Client: The target is a DUF3489 domain-containing protein from Sphingomonadales: MTKQTDTAAAPKRETKINKVVALLKRKQGATLDDMVKATGWLPHTARAAMTGLKKKGHTIERDTRGEVSCYHITKSA

The starting antibody Fv, numbered sequentially along each chain, is: VH: EVQLVESGAEVKKPGSSVKVSCKASGGTSRNYQDTWVRQAPGQGLEWVGGFFLKSGTANYAQKFQGRVTITADESTSTAYMELTSLTSEDTAVYYCARERIMTNKRTIPWGQGTLVTVSS VL: DIQLTQSPSSLSASVGDRVTITCQASQDIEKYLNWYQQKPGKAPNLLIYDANKLQTGVPSRFRGSGSGTDFTFTISSLQPEDIATYYCQQDYLIIDTFGQGTRLEIK

Computed backbone of the complex, before any changes:
């Protein structure tokens, strides 16, 4: 049974946010499902993460690929 | 079907600037990137930068950061690439291309290329 | 920026030969690597996208493979019209890069 310290918890949170950023920086972007699969988050958590990235100054655009929304960073903060 | 036509060839002196235009005809989507690629004589292809029309944002290769500005005028369907502080190493053919983003990239129109010659 | 290193820089082969060109990326780019053909005086022409998908109208003798950091482009039976320079290009990130190119000549 391992309980990580606050320091260890911070790296885990930063790692998952970094995964979302990496997916969104791809020129093809990422669907919500891509972000959920990469992080293990619930969909609403992934949406909230994108809102946070916009507040940090990232420009995120949305379009559709087939019937699914796809998101992508066009300019980093 | 989109066609891209670039401005004519230019001869420039070192230290000056050049602004190449790329006019698009056809197409109605705003979800694209106007992309610029150059090729010096006898050399390979080099990505310069791109401009996302919908967000109005530009991104540049690190090599050109600070010397290049890429813009677009949606009312005339024209993209521009301006390169400053020219040296002879900037002599190249400059291509524009239009990349649809977040879609497949199987059909990417290219301009015919604009030769920019920098000589004293 | 992601670096792409092609090998070889040039090669000479006979009609009918199998030609192989490799491209190595400085980081994992999944399958987001494209192959272009460029003939003198012309804009580049896309042959292969997403590592192994053949662009419409491109002959089946052209093939691509690989993922991650190591990619291969093959012409199964070289034809005279295949004289060109070949480039790999990544569109994994917003800032694209090209390999340095491979000049292909026919003996």
């Amino acid at each position: 049974m391992t309980k990580q310290t606050d320091t260890a918890a911070a790296p885990k949170r930063e790692t998952k946010i970094n995964k979302v950023v990496a997916l969104l920086k791809r020129k093809q972007g990422a669907t919500l499902d891509d972000m959920v699969k990469a992080t293990g988050w619930l969909p609403h958590t992934a949406r909230a993460a994108m809102t946070g990235l916009k507040k940090k100054g990232h420009t995120i655009e949305r379009d559709t690929r087939g019937e699914v929304s796809c998101y992508h960073i066009t300019k980093s903060a | 079907e989109v066609q891209l036509v670039e401005s004519g060839a230019e001869v420039k002196k070192p230290g000056s600037s050049v602004k190449v235009s790329c006019k698009a005809s056809g197409g109605t989507s705003r979800n694209y990137q106007d992309t610029w690629v150059r090729q010096a004589p006898g050399q390979g292809l080099e990505w310069v930068g791109g401009f996302f029309l919908k967000s109005g944002t530009a991104n540049y290769a690190q090599k050109f950061q600070g010397r290049v500005t890429i813009t677009a005028d949606e009312s005339t369907s024209t993209a521009y690439m301006e390169l400053t502080s020219l040296t002879s190493e900037d002599t190249a053919v400059y291509y524009c291309a239009r990349e649809r983003i977040m879609t497949n990239k199987r059909t990417i129109p290219w301009g015919q290329g604009t030769l920019v010659t920098v000589s004293s | 920026d992601i670096q792409l290193t092609q090998s070889p820089s040039s090669l000479s082969a006979s009609v009918g030969d199998r030609v192989t060109i490799t491209c190595q990326a400085s980081q994992d780019i999944e399958k987001y690597l494209n192959w272009y053909q460029q003939k003198p005086g012309k804009a580049p022409n896309l042959l292969i996208y997403d590592a192994n998908k053949l662009q419409t109208g491109v002959p089946s003798r052209f093939r691509g493979s690989g993922s991650g950091t190591d990619f291969t482009f093959t012409i199964s039976s070289l034809q005279p019209e295949d004289i060109a320079t070949y480039y790999c290009q990544q569109d994994y990130l917003i800032i694209d890069t090209f390999g340095q190119g491979t000049r292909l000549e026919i003996k």

Consultant: Every structure and outcome here is a computed prediction, not a measurement.

Client: The first round has two substitutions: heavy-chain Q to R at position 33 and light-chain Y to H at position 92. Q33 grazes target K27, while Y92 packs against target R26 and shares a backbone hydrogen bond with K27. How does affinity change?

Consultant: It is predicted to fall, so the starting design remains the running best. No reliable pose emerges. Arginine may be repelled by K27, but this round cannot separate the substitutions.

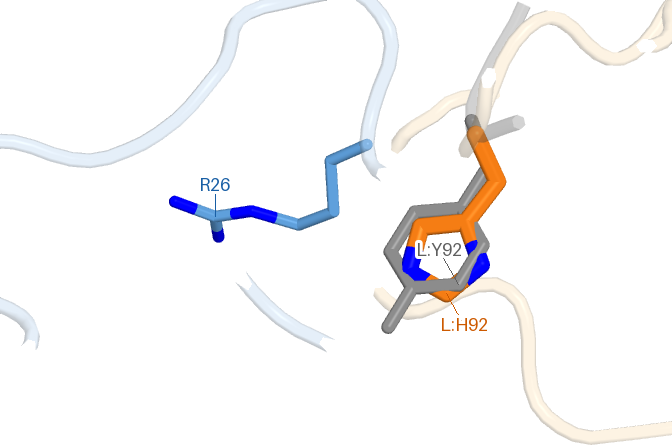
Light-chain Y to H at position 92 is overlaid on the earlier pose, with the old side chain gray, the new one orange and target R26 blue. Throughout, dashed lines are the polar contacts of just the one model drawn; a bond that most other predictions lack is treated as absent in the text.

Client: Take heavy-chain T to R at position 57 and light-chain D to N at position 96. T57 contacts target T59, T74 and K75; D96 forms a salt bridge with target K27. Is this a better binder?

Consultant: No, a far worse one in the prediction, with no dependable pose. Asparagine cannot form that salt bridge, though the bulky arginine could also be responsible.

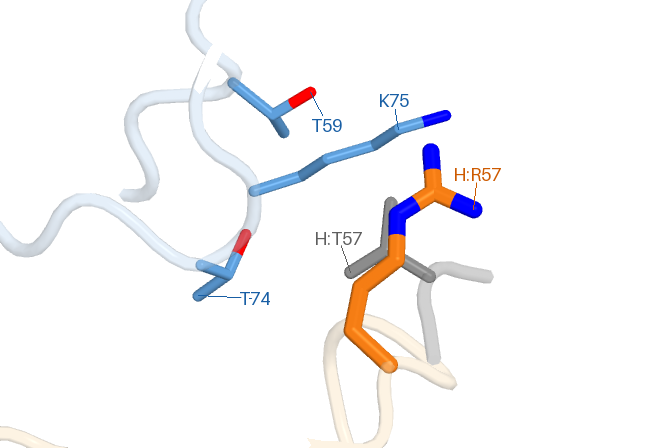
Heavy-chain T to R at position 57, with target T59, T74 and K75.

Client: Explain briefly what light-chain Q to M at position 89 and D to E at position 96 do. Q89 has no steady target contact; D96 pairs with target K27.

Consultant: They boost predicted binding and become the running best. E96 keeps the salt bridge, M89 makes no lasting contact, and heavy-chain Q33 gains a hydrogen bond to K27. The longer acid may suit that lysine, but neither substitution is isolated.

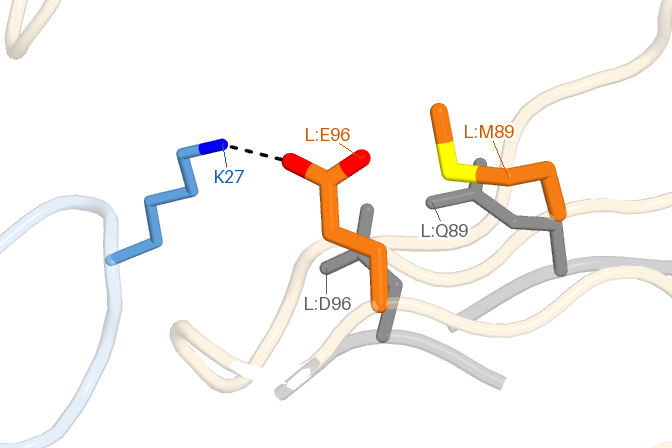
Light-chain D to E at position 96 and Q to M at position 89, with target K27.

Client: Consider heavy-chain A to Q at position 58 and T to E at position 103. A58's backbone hydrogen-bonds to target K75; T103 brushes target R65. My colleague expects poorer binding. Do you?

Consultant: The prediction sides with your colleague. The pose is too uncertain to show why.

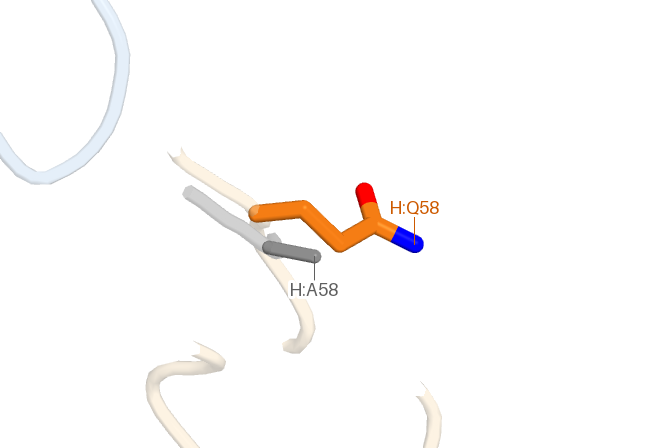
Heavy-chain A to Q at position 58, with no target residue close enough to draw.

Client: Next come heavy-chain S to R at position 55 and light-chain Y to H at position 92. S55 hydrogen-bonds to target E61 and T74; Y92 contacts target R26 and K27. How does this compare with the running best?

Consultant: It is predicted to bind better, and both carry forward. The pose shifts: R55 packs on target K25 and T74 and hydrogen-bonds to the backbone of K25, I73 and T74, while H92's backbone bonds to R26. Heavy-chain K54 gains a salt bridge with E61, though heavy-chain N31 leaves target D63 and Q33 loses its hydrogen bond. Arginine's reach to backbone carbonyls plausibly helps, but the credit belongs to the pair.

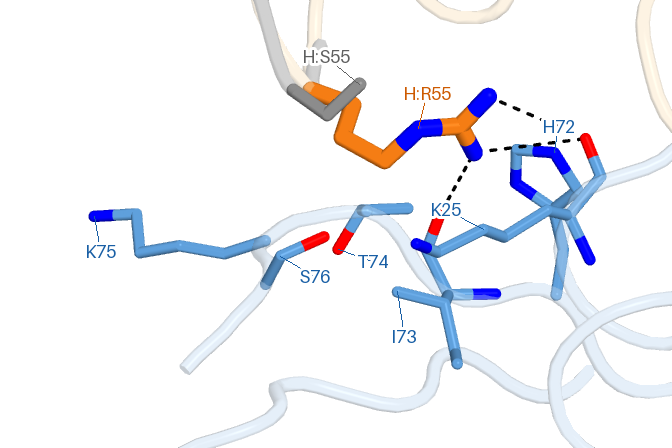
Heavy-chain S to R at position 55, with the old binder overlaid on the new pose, near target K25, I73 and T74.

Client: With heavy-chain T to Q at position 103, where threonine only skims target R65, is binding tightened or loosened?

Consultant: Loosened, in the model. Q103 hydrogen-bonds to target D63, but heavy-chain R55 loses its hold on target K25 and I73. The new contacts apparently do not repay that loss.

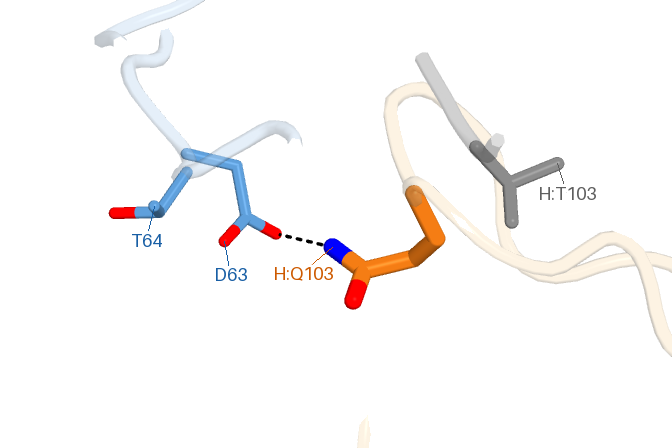
Heavy-chain T to Q at position 103, with target D63 and T64.

Client: How is affinity affected by light-chain Y to N at position 32 and L to T at position 93? Y32 hydrogen-bonds to target R26 and packs on R26 and Q28; L93 lightly touches target A22, L23 and R26.

Consultant: Predicted affinity drops sharply, and no clear pose remains. Losing the aromatic ring's packing is a plausible cause, though threonine may contribute.

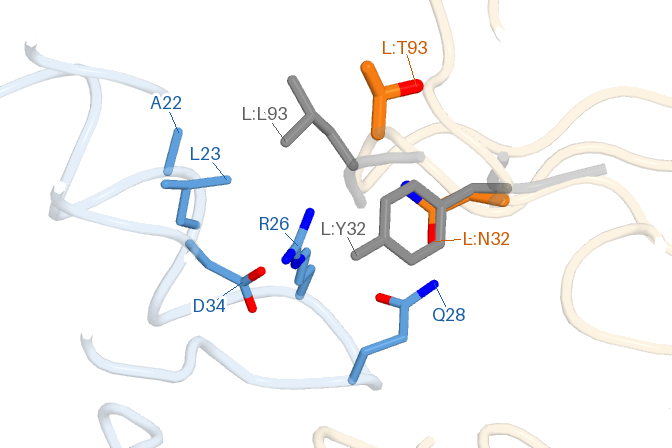
Light-chain Y to N at position 32 and L to T at position 93, overlaid on the earlier pose, near target R26 and Q28.

Client: Do heavy-chain M to L at position 102 and light-chain L to G at position 93 improve the binder? M102 packs on target C70, Y71 and H72 and bonds backbone to backbone with K27; L93 makes only glancing contacts.

Consultant: No, it is predicted to be much worse. L102 keeps those contacts and adds target Q28 and D63, while G93 grazes R26, so contacts do not explain it. Glycine might make its loop too flexible.

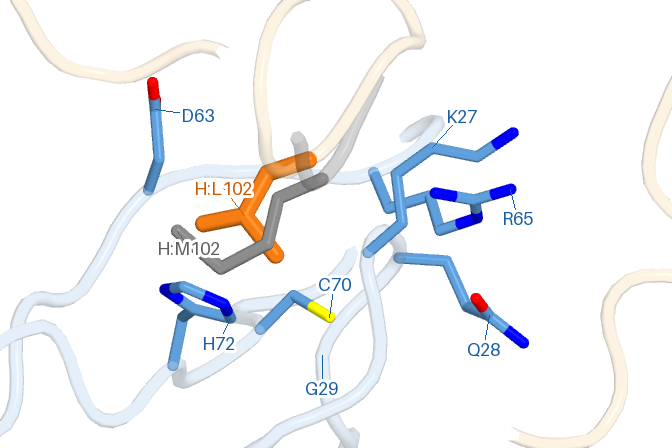
Heavy-chain M to L at position 102, near target K27, Q28, D63, C70 and H72.

Client: Explain the effect of heavy-chain Q to R at position 33 alone. Q33 now packs against target K27.

Consultant: It badly erodes predicted binding. R33 hardly reaches K27, and heavy-chain R55 and M102 lose their backbone bonds to target T74 and K27, respectively. Positive charge beside that lysine is probably unwelcome, consistent with the first round.

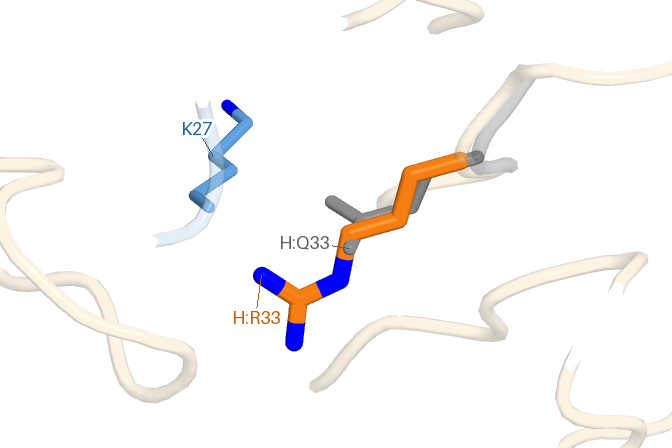
Heavy-chain Q to R at position 33, with the old binder overlaid on the new pose, beside target K27.

Client: My colleague thinks heavy-chain M to Y at position 102, which replaces the methionine lying on target C70, Y71 and H72, binds more poorly. Is that so?

Consultant: Yes, as modelled. The pose moves, and Y102 contacts target Q28, D63 and H72 but gives up C70, Y71 and the K27 backbone bond. Heavy-chain E99 and I101 also stop packing on K27. A rigid ring seems to fit less well than flexible methionine.

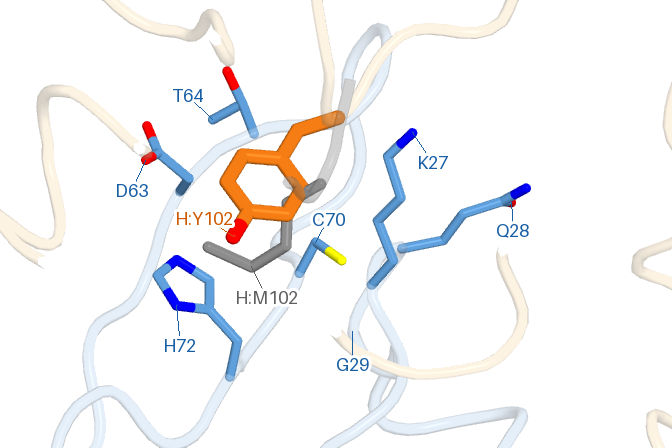
Heavy-chain M to Y at position 102, near target Q28, D63 and H72.

Client: Following light-chain H to Y at position 92 and I to L at position 95, how does binding compare? H92's backbone bonds to target R26; I95 has no steady target contact.

Consultant: It is predicted to be far below the running best. Y92 regains its original contacts and L95 makes none that last, but the pose shifts and heavy-chain K54 loses target E61 and T74. Histidine may better support the current arrangement.

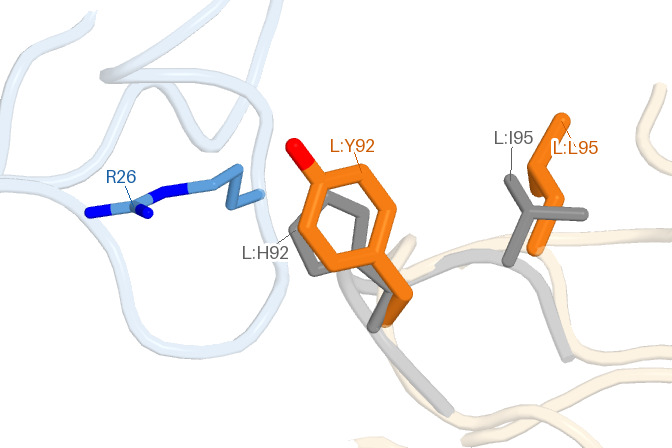
Light-chain H to Y at position 92 and I to L at position 95, with the old binder overlaid on the new pose, near target R26.

Client: Does heavy-chain T to E at position 103 alone tighten or loosen binding? T103 still just brushes target R65.

Consultant: It loosens it, by the prediction. E103 merely grazes target Q28 and R65, forming no salt bridge, and a shifted pose costs heavy-chain K54 its bridge to target E61. As with glutamine, a longer side chain here seems to disturb contacts elsewhere.

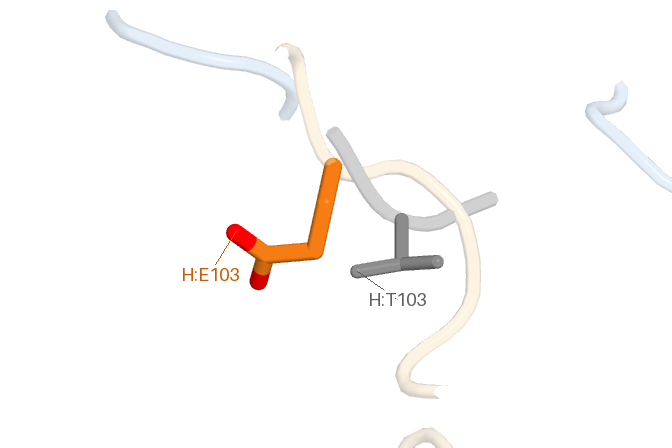
Heavy-chain T to E at position 103, with no target residue close enough to draw.

Client: What happens to affinity with light-chain H to Y at position 92 and L to K at position 93? H92 bonds to target R26, which L93 grazes.

Consultant: A large fall is predicted. Y92 only skims target R26 and Q28, and K93 finds no steady partner. Lysine may be repelled by R26, although both rounds restoring tyrosine fare badly.

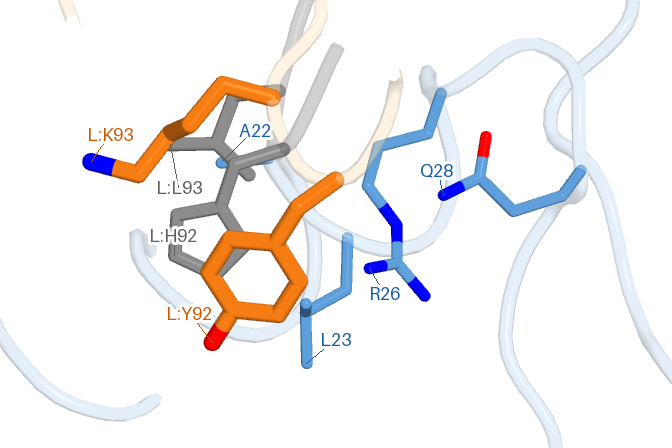
Light-chain H to Y at position 92 and L to K at position 93, near target R26 and Q28.

Client: Does light-chain Y to K at position 32, replacing the ring against target R26 and Q28, make a better binder?

Consultant: No, the predicted binding is far worse, with no trustworthy pose. This lone substitution suggests the ring matters, as the asparagine round hinted; charge near R26 may add to the penalty.

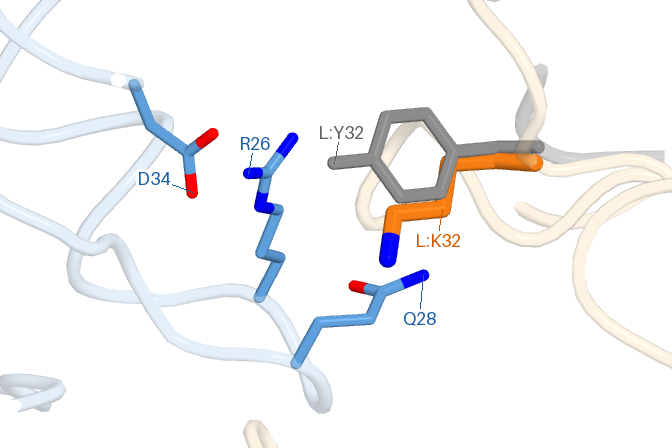
Light-chain Y to K at position 32, overlaid on the earlier pose, near target R26, Q28 and D34.

Client: Explain briefly heavy-chain K to Q at position 54 with light-chain D to L at position 91. K54 forms a salt bridge with target E61; D91 forms one with target K27 and hydrogen-bonds to Q28.

Consultant: They severely erode predicted binding, leaving the pose unresolved. Each removes a charge pair, so either could be responsible.

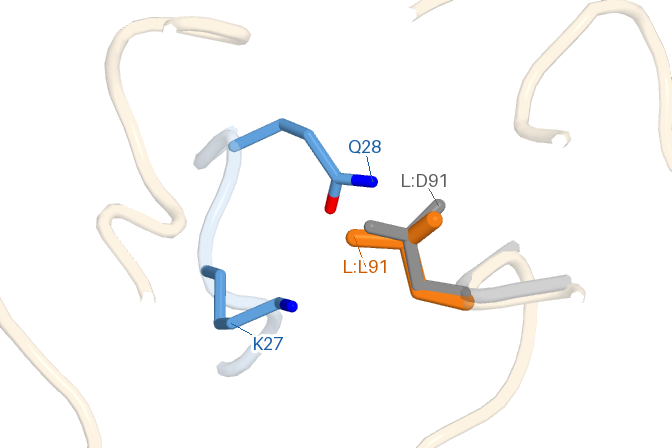
Light-chain D to L at position 91, overlaid on the earlier pose, with target K27 and Q28.

Client: My colleague expects poorer binding from light-chain L to P at position 93, where leucine grazes target A22, L23 and R26. Do you agree?

Consultant: No, it is predicted to bind more strongly and becomes the running best. P93 packs on R26 and bonds backbone to backbone with target K27. Heavy-chain R100 gains a salt bridge with target D63, although light-chain Y32 loses its hydrogen bond to R26. Proline probably holds the loop in a shape suited to K27's backbone.

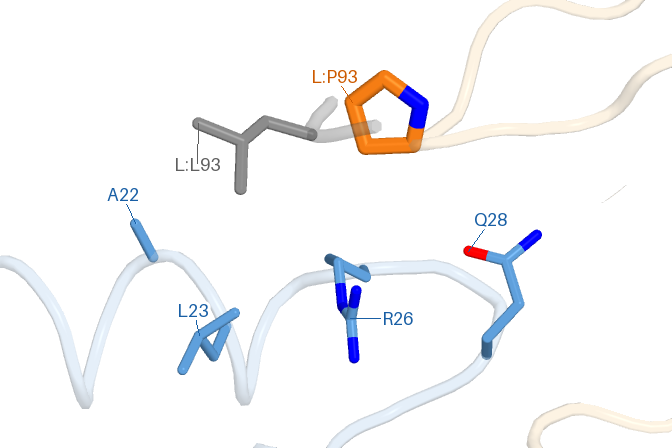
Light-chain L to P at position 93, near target A22, L23, R26 and Q28.

Client: How does binding compare following heavy-chain T to I at position 103 and light-chain P to H at position 93? T103 now hydrogen-bonds to target T64's backbone; P93 contacts target R26 and K27.

Consultant: It is predicted to be far worse than the running best, without a reliable pose. Isoleucine lacks threonine's hydroxyl and histidine lacks proline's constraint; either loss could matter.

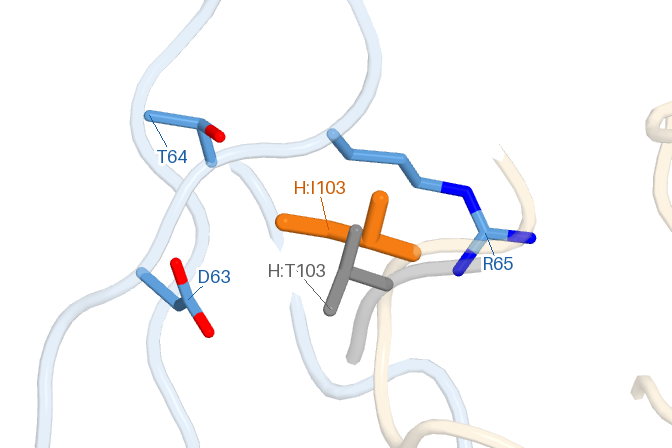
Heavy-chain T to I at position 103, with target D63, T64 and R65.

Client: Which design is best overall?

Consultant: The one carrying heavy-chain R55 and light-chain M89, H92, P93 and E96. It is predicted to bind far better than the start, with moderate confidence in its interface: VH: EVQLVESGAEVKKPGSSVKVSCKASGGTSRNYQDTWVRQAPGQGLEWVGGFFLKRGTANYAQKFQGRVTITADESTSTAYMELTSLTSEDTAVYYCARERIMTNKRTIPWGQGTLVTVSS VL: DIQLTQSPSSLSASVGDRVTITCQASQDIEKYLNWYQQKPGKAPNLLIYDANKLQTGVPSRFRGSGSGTDFTFTISSLQPEDIATYYCMQDHPIIETFGQGTRLEIK

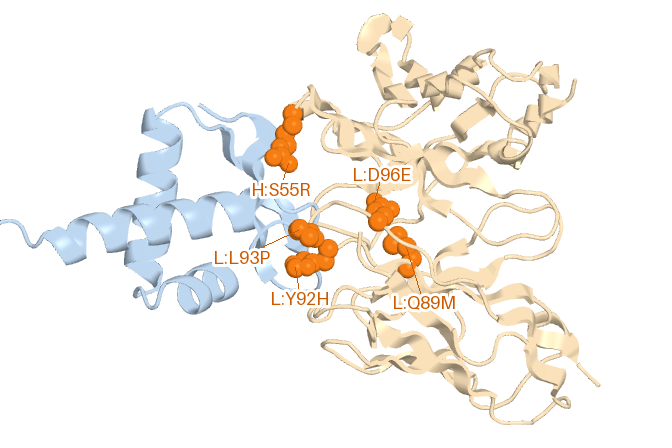
The final complex, with the target pale blue, the binder pale orange and side chains that differ from the start as orange spheres.

Client: What does this target want from a binder?

Consultant: The predictions favor acids around target K27, supplied by heavy-chain E99 and light-chain D91 and E96. Along target R26 to Q28, they favor light-chain aromatic Y32, compact H92 and rigid P93. On the target's strands, they favor flexible heavy-chain M102 against C70 to H72, small polar T103 by T64, positive K54 and R100 opposite E61 and D63, and long R55 reaching the backbone of I73 and T74. Some of these preferences rest on paired substitutions or contacts alone.

The predictions disfavor added positive charge at heavy-chain 33 or light-chain 32, tyrosine at heavy-chain 102, longer side chains at heavy-chain 103, and removing established salt bridges. A new local contact is often outweighed by losses elsewhere.